# Fitting an antibody to a DUF4926 domain-containing protein

An arginine stands out on one loop of our target, a DUF4926 domain-containing protein, just past a proline-histidine-proline run. The site also takes in strands rich in valine and isoleucine, and a helical stretch bearing a glutamate and a tyrosine. Our binder is an antibody Fv.

The target sequence: MTLELYQDVALICDLPEYNLRAGDIATLIDFVPHPRNGEEGCILEIFNAVGESLAVITVPRSKVEVLRSDEILSVRSLVKSS

The starting design: VH: QVQLQESGPGLVKPSETLSLTCTVSGFSVTDYLLHWVRQAPGKGLEWLGVINSEGKTEYNTPFTSRLTISVDTSKNQFSLKLSSVTAADTAVYYCARNDMTSEFHWGQGTLVTVSS VL: EIVLTQSPDFQSVTPKEKVTITCRASQSVYKILHWYQQKPDQSPKLLIKHATKLESGIPSRFSGSGSGTDFTLTINSLEAEDAATYYCQQDLFDLYTFGQGTKLEIK

Folding the sequences together gives this model.
Amino acid sequence: MTLELYQDVALICDLPEYNLRAGDIATLIDFVPHPRNGEEGCILEIFNAVGESLAVITVPRSKVEVLRSDEILSVRSLVKSS
Amino acid sequence: QVQLQESGPGLVKPSETLSLTCTVSGFSVTDYLLHWVRQAPGKGLEWLGVINSEGKTEYNTPFTSRLTISVDTSKNQFSLKLSSVTAADTAVYYCARNDMTSEFHWGQGTLVTVSS
Amino acid sequence: EIVLTQSPDFQSVTPKEKVTITCRASQSVYKILHWYQQKPDQSPKLLIKHATKLESGIPSRFSGSGSGTDFTLTINSLEAEDAATYYCQQDLFDLYTFGQGTKLEIK
């Protein structure tokens, strides 16, 4: 499956520094070359469950995947437990 | 509450290694991007580098040969070592963290003077 | 490396006037650009995130605009307490750059 702009994608791993986990959904805004010749990046916009934009981040292309027809979405809280 | 506090010697001799520790509370060092930023007296902010949750570092280009950032998860601390210092390295040094909102949470800063 | 260039470096301003500070990136940073205020002997304080989003607790006289390479911080009616140095900052790919700073002083 090929990543396409402006579709939703899933993270395939946790990003604890962003309070994001594998399976979280983001919108793919653009692809960007790595400024130091590393792996190509995806510019992602993160929305909460009610459609408010929380952040715009850059992650390596290999850390996202297309959504599949055999997957179902669920919700999780962004509030960190202490 | 979230707190970051820099500690280390305030005076370092030229050619020696500047070593600072950031002690944090209210969060785990494994859950955030962790930064060092400095500001020479009367000058602007200069980003030194970052370490991520996987222990991967990125350093500002002028510092790649002299800078080491590391994490001690057992003490919930992270540190900076800057080798071969000169007077140009005299600055206030800040530790900081950020999250997906891109907001830096800053320490209070500590002045390090490089002088014989 | 992404270089952020601010203009002006310094400005002496009268209270109640509108102040505009610009930041130009050497390549597109989309909207991953933030504005900080720093007063003497204090840590920087976030004003605007992601180019346009005002932080909680920041007065509404502050606003941000722009995307891509050209960004603006505006103070619509300057207060005396706004005398400070202002920095733009970008973090595309978790590689961080600050602009050189713009110092505002009150006449």
């Amino acid at each position: 499956m090929t990543l396409e702009l402006y579709q939703d994608v899933a993270l395939i791993c946790d990003l604890p520094e962003y309070n994001l986990r594998a399976g979280d959904i983001a919108t793919l805004i653009d692809f960007v070359p790595h400024p130091r010749n590393g792996e190509e990046g995806c510019i992602l916009e993160i929305f909460n469950a009610v459609g408010e934009s929380l952040a715009v981040i850059t992650v390596p292309r290999s850390k996202v995947e297309v959504l599949r027809s055999d997957e179902i979405l669920s919700v999780r809280s962004l509030v960190k437990s202490s | 509450q979230v707190q970051l506090q820099e500690s280390g010697p305030g005076l370092v001799k030229p050619s020696e290694t500047l070593s600072l520790t950031c002690t944090v509370s209210g969060f785990s060092v494994t859950d955030y991007l962790l930064h060092w930023v400095r500001q020479a007296p009367g000058k602007g902010l200069e980003w030194l580098g970052v370490i991520n949750s996987e222990g991967k570092t990125e350093y500002n280009t002028p510092f790649t040969s002299r800078l080491t950032i590391s994490v001690d998860t057992s003490k919930n601390q992270f540190s900076l070592k800057l080798s071969s210092v000169t007077a140009a390295d005299t600055a206030v040094y800040y530790c900081a963290r950020n999250d997906m909102t891109s907001e830096f949470h800053w320490g209070q800063g500590t002045l390090v003077t490089v002088s014989s | 490396e992404i270089v952020l260039t601010q203009s002006p470096d310094f400005q002496s301003v009268t209270p109640k006037e509108k102040v505009t500070i610009t930041c130009r990136a050497s390549q597109s940073v989309y909207k991953i650009l933030h504005w900080y205020q720093q007063k003497p002997d204090q840590s920087p304080k976030l004003l605007i995130k992601h180019a346009t989003k005002l932080e909680s607790g920041i007065p509404s006289r502050f606003s941000g605009s722009g995307s891509g390479t050209d960004f603006t911080l505006t103070i619509n009616s300057l207060e005396a307490e706004d005398a400070a140095t202002y920095y733009c900052q970008q973090d595309l790919f978790d590689l961080y750059t600050f602009g050189q700073g713009t110092k505002l002083e009150i006449k």

The structures here are computed rather than measured, so read every effect on binding as a prediction. Each round makes one substitution in the parent, the best design so far. Binder residues are marked VH or VL and numbered sequentially along each chain; unmarked residues belong to the target.

## CDR-L3 and the arginine loop

Round 1 makes VL L95E, replacing a CDR-L3 leucine that rests against the target's P35 and R36. Predicted engagement of the target persists essentially unchanged, and the parent stays.

The glutamate only grazes those residues, forming no salt bridge with the arginine. Hydrogen bonds from VH Y59 and VH T61 to R36 disappear, as does one from VL D94 to Y18, while VH E58 gains a bond to H34 and VL K53 one to the target's S53 backbone. The gains and losses may simply cancel.

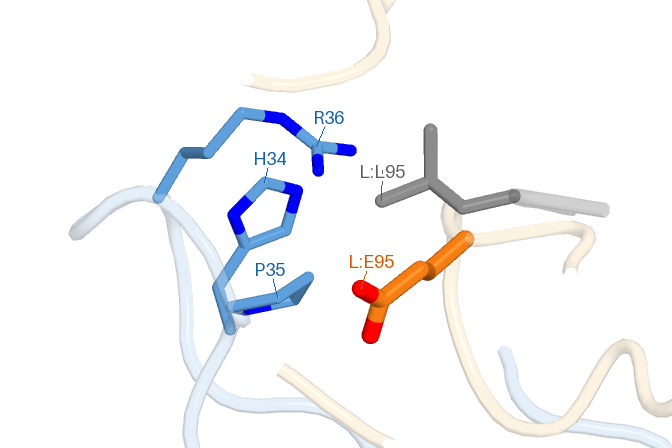
VL L95E beside target H34, P35 and R36, with the old side chain in gray, the new one in orange and target residues in blue. Dashes in these pictures mark polar contacts in a single prediction; the text goes by what most predictions agree on, which may be fewer bonds.

Round 2 tries VL F93L in the same loop, where the phenylalanine touches V32, P33, H34, P35, G41 and T58. This variant is predicted to bind more avidly than the parent, and it takes the parent's place.

Leucine keeps H34, G41 and T58, reaches V59 and P60, and forms a backbone hydrogen bond to T58. A smaller, more flexible hydrophobic side chain probably lets the loop settle against that strand.

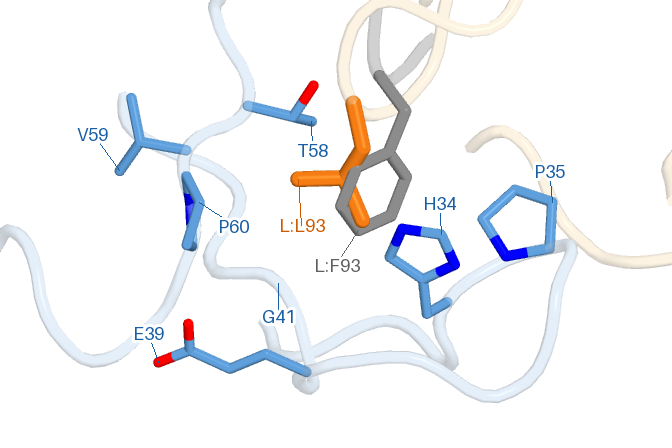
VL F93L with target H34, P35, G41, T58, V59 and P60.

## CDR-H2 and the helix

Round 3 introduces VH S53D. This CDR-H2 serine lies against P16 and hydrogen-bonds to E17. The model suggests that the substitution leaves affinity lower than before, so serine stays.

Aspartate still touches P16, but puts a negative charge beside E17 where the hydrogen bond was. Trading a hydroxyl donor for a repelling carboxylate is the likely cost.

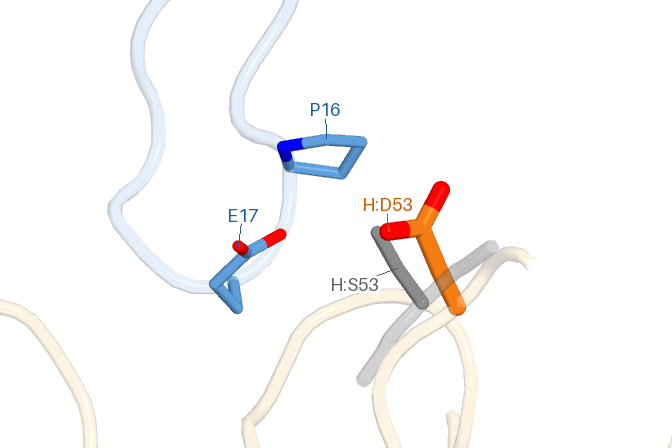
VH S53D with target P16 and E17.

## The light chain across the strands

Round 4 makes VL I32V, shortening a CDR-L1 isoleucine that leans on V56. Predicted binding strength seems lower than for the parent, which keeps its isoleucine.

Valine hardly reaches V56. It is only one carbon smaller, but hydrophobic packing works at short range, and that carbon appears to close the gap.

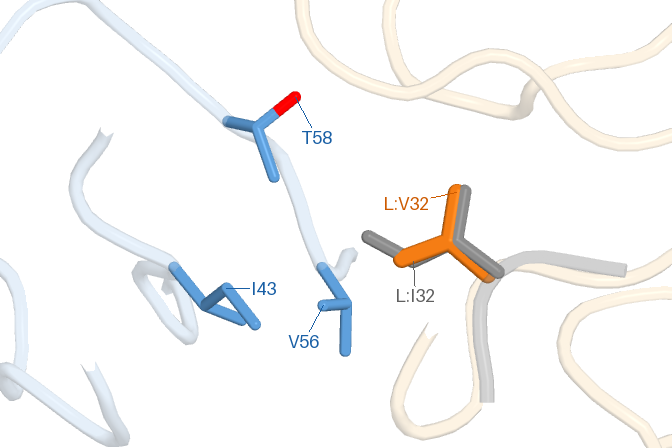
VL I32V with target I43, V56 and T58.

Round 5 tests VL L92I, at a CDR-L3 leucine in contact with T58. In this model, the substitution appears to leave the antibody better at binding, and it is carried forward.

Isoleucine lies against V32 and P35 instead. The two side chains are the same size, so shape is the likely explanation: branching nearer the backbone may suit the spot where the target's strand gives way to its loop.

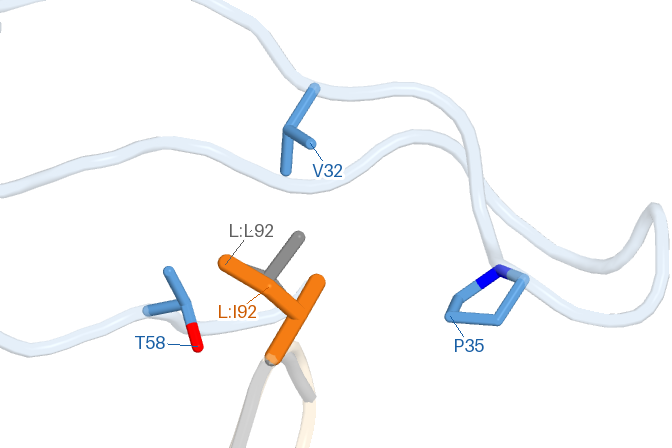
VL L92I with target V32, P35 and T58.

Round 6 makes VL L93V. The parent's leucine nestles among H34, P35, G41, T58, V59 and P60, with its backbone bonded to T58. The variant's computed affinity comes out far behind the parent's, and leucine stays.

Valine preserves the backbone bond and still meets H34, P35 and T58, but loses G41, V59 and P60. It seems too short to fill this pocket, and the hydrogen bond alone apparently cannot compensate.

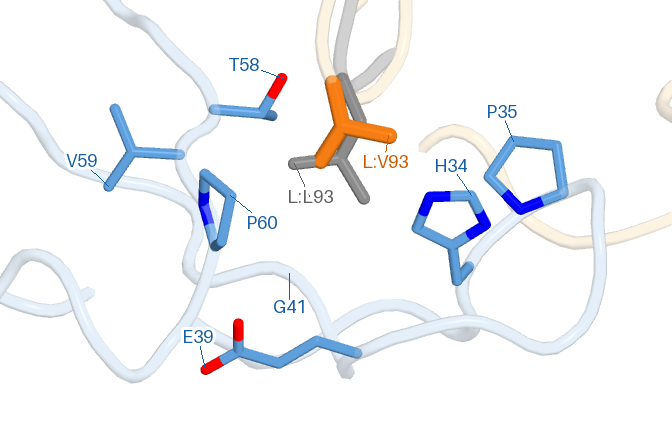
VL L93V with target H34, P35, G41, T58, V59 and P60.

Round 7 tries VL L93Y, putting an aromatic ring in place of that leucine between H34 and P60. Predicted engagement of the target wanes sharply, and the parent is retained.

Tyrosine touches the same residues as leucine and adds a hydrogen bond to the backbone of E39, but the backbone bond to T58 is gone. Phenylalanine lacks that bond too, which suggests that a bulky ring holds CDR-L3 away from the strand.

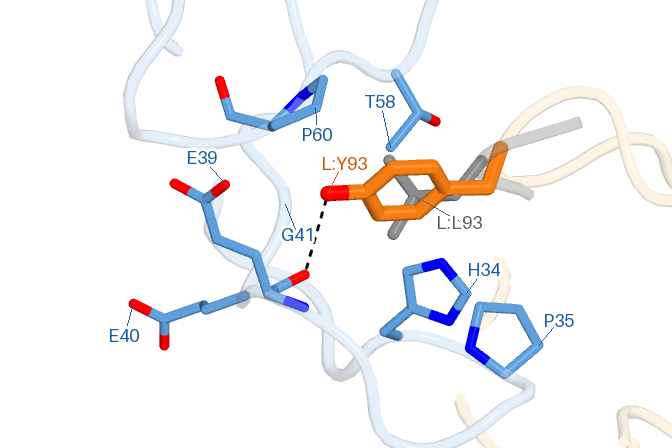
VL L93Y with target H34, P35, E39, G41, T58 and P60.

## The edge of CDR-H1

Round 8 brings VH D31V, at an aspartate that only brushes P16 and E17. The variant is predicted to bind about as well as the parent, and is not kept.

Valine is similarly aloof. Although a few contacts shift elsewhere, this position probably lies too far out for the switch from charged to hydrophobic to matter.

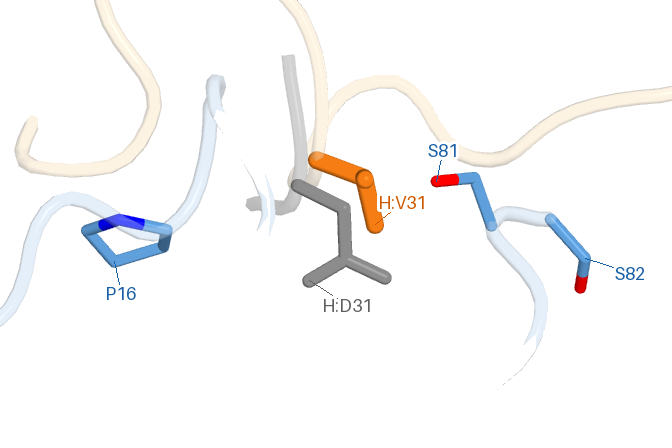
VH D31V with target P16, S81 and S82.

## CDR-L3 around H34 and P35

Round 9 makes VL L93Q, a polar replacement for the leucine that spans from H34 and P35 to V59 and P60. The model suggests that this leaves affinity far lower than before, so leucine remains.

Glutamine keeps the backbone bond to T58 and bonds to the backbone of E39, yet its only packing partner is H34. A new hydrogen bond looks like poor payment for so much lost nonpolar contact.

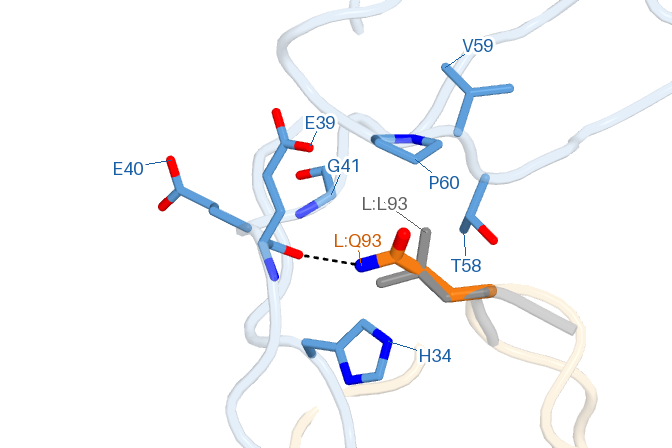
VL L93Q with target H34, E39, G41, T58, V59 and P60.

Round 10 tests VL L95I, at the leucine lying along P35 and R36. Modelled binding strength seems level with the parent, which stays.

Isoleucine covers the same residues, though VH T61 loses its hydrogen bond to R36. Together with the glutamate result, this points to a tolerant position.

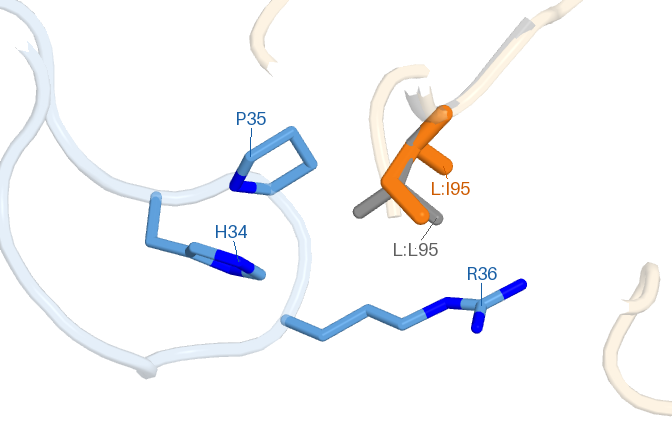
VL L95I with target H34, P35 and R36.

## CDR-L1 over I29 and I43

Round 11 makes VL Y30I, replacing a tyrosine that contacts I29, I43 and V56. In this model, the antibody appears no better or worse at binding, and the substitution is dropped.

Isoleucine meets D30 and I43, while VL I32 picks up I43 and VL H50 picks up V56. The packing seems to be redistributed with little net effect.

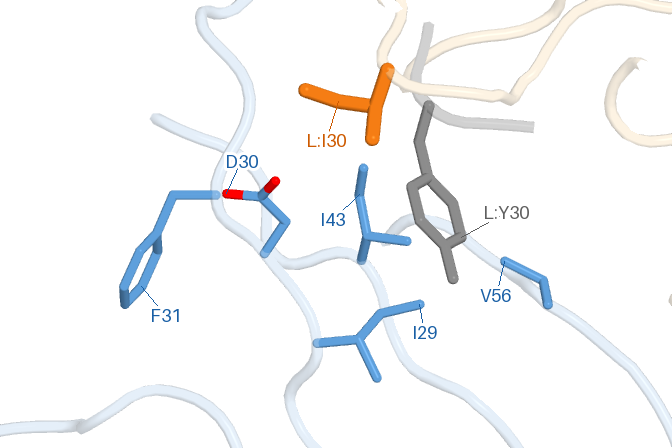
VL Y30I with target I29, D30, I43 and V56.

## The heavy-chain flank

Round 12 tries VH L33Y, at a CDR-H1 leucine resting on E17 and Y18. Its predicted affinity, set against the parent, comes out even, so leucine stays.

Tyrosine has the same partners. VH S53 gains a backbone hydrogen bond to E17 but leaves P16, and VL D94 loses its bond to Y18. The larger ring apparently finds nothing extra to hold.

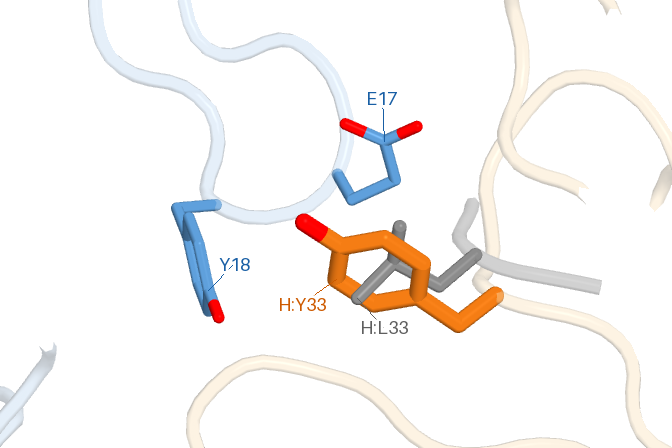
VH L33Y with target E17 and Y18.

Round 13 makes VH E54D in CDR-H2. This glutamate pairs with K63 in the starting design, but has no lasting contact in the current parent. Modelled engagement persists much as before, and the parent stands.

Aspartate finds no stable partner either, which probably explains why shortening the acid matters so little.

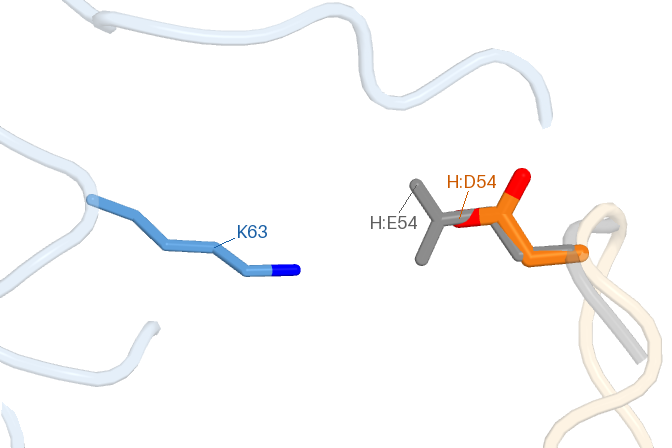
VH E54D with target K63.

## CDR-L1 and the strand surface

Round 14 introduces VL Y30G, removing the side chain that lies over I29, I43 and V56. The variant is predicted to bind more avidly than the parent, and it becomes the new parent.

Glycine merely skims D30, V32 and I43. Nearby, however, VL K31 now presses against I29 and V56, and VL Q27 gains a hydrogen bond to the backbone of H34. Meanwhile VL I32 leaves V56 and VH S53 leaves P16. Since isoleucine here makes no predicted difference, losing the ring is not enough; glycine's tiny size or backbone freedom may let its neighbours sit better.

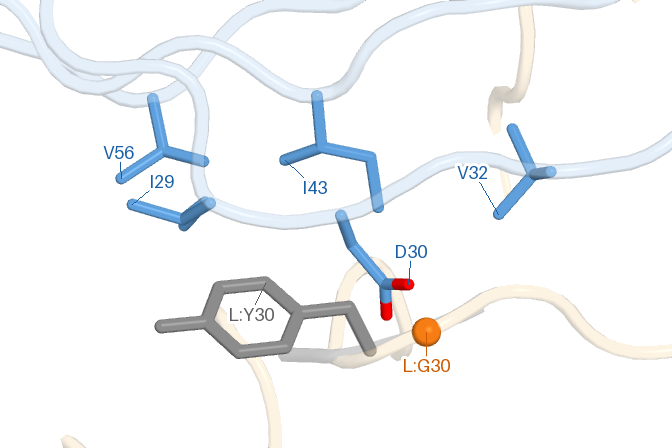
VL Y30G with target I29, D30, V32, I43 and V56.

## Contacts at E17 and V56

Round 15 tests VH L33K, where the leucine now touches only E17. The model suggests that affinity stays about where it was, and leucine is retained.

Lysine lies along E17 and Y18 and hydrogen-bonds to Y18, while VL D94 loses its own bond to that tyrosine. No salt bridge to E17 forms, so this may amount to exchanging one polar contact for another.

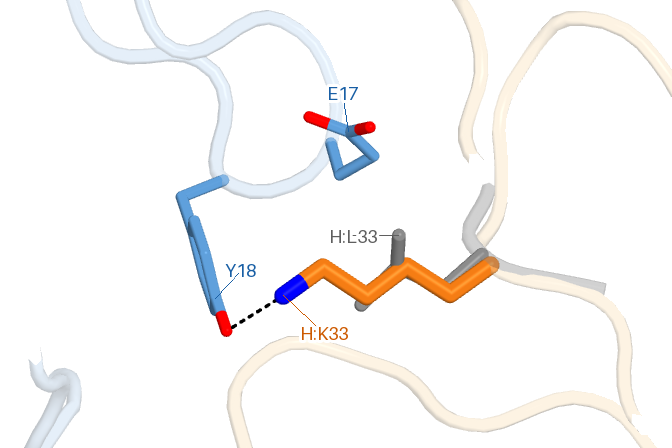
VH L33K with target E17 and Y18.

Round 16 makes VL H50V, at a CDR-L2 histidine that sits against V56. Predicted binding strength seems level with the parent, and histidine stays.

Valine also touches V56. VL I32 regains that residue and VL K53 forms a salt bridge with E45, but VL K31 slips off I29 and V56. These shifts plausibly offset one another.

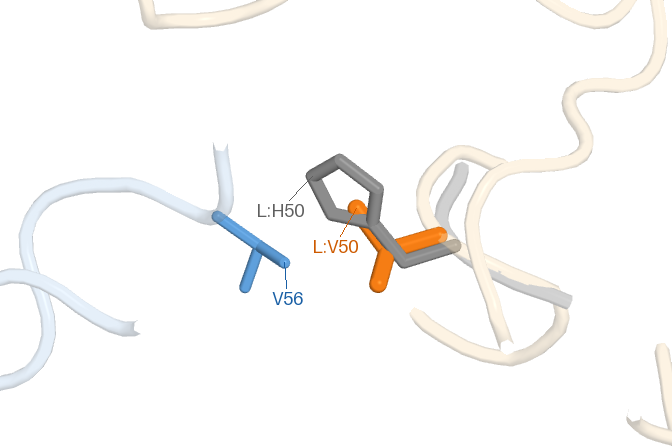
VL H50V with target V56.

## The interface as a whole

The best design carries VL Y30G, VL L92I and VL F93L, and is predicted to bind far better than the start, with a confidently modelled interface.

Its sequence: VH: QVQLQESGPGLVKPSETLSLTCTVSGFSVTDYLLHWVRQAPGKGLEWLGVINSEGKTEYNTPFTSRLTISVDTSKNQFSLKLSSVTAADTAVYYCARNDMTSEFHWGQGTLVTVSS VL: EIVLTQSPDFQSVTPKEKVTITCRASQSVGKILHWYQQKPDQSPKLLIKHATKLESGIPSRFSGSGSGTDFTLTINSLEAEDAATYYCQQDILDLYTFGQGTKLEIK

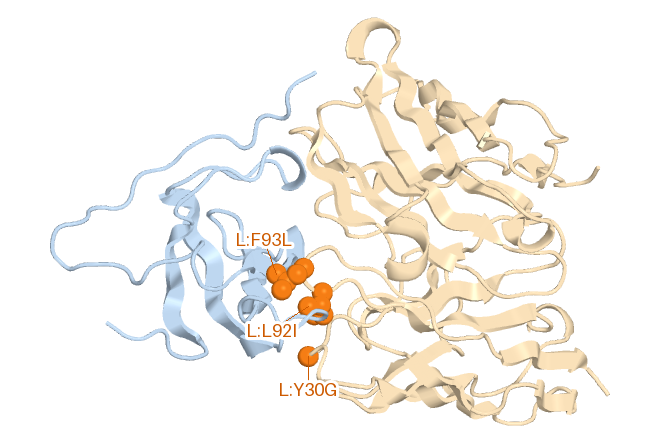
The whole final complex, with the target in pale blue, the binder in pale orange and side chains that differ from the start as orange spheres.

What does this target want? The predictions favor well-fitted aliphatic side chains in the light chain. Above all, they favor leucine at VL 93, filling the space among H34, P35, G41, V59 and P60 while its backbone bonds to T58. They also prefer isoleucine at VL 92, against V32 and P35, isoleucine at VL 32 over the strands, and glycine at VL 30.

Polar contacts surround this core. Serine at VH 53 offers a hydroxyl to E17, VL K31 pairs with E45, and R36 meets both VH E58 and VL E1, though no round tests those salt bridges directly. VH 31, VH 33, VH 54, VL 50 and VL 95 accept the substitutions tried without a predicted gain.

The predictions argue against a shorter, aromatic or polar side chain at VL 93, against trimming VL 32, and against a negative charge at VH 53, next to the target's E17.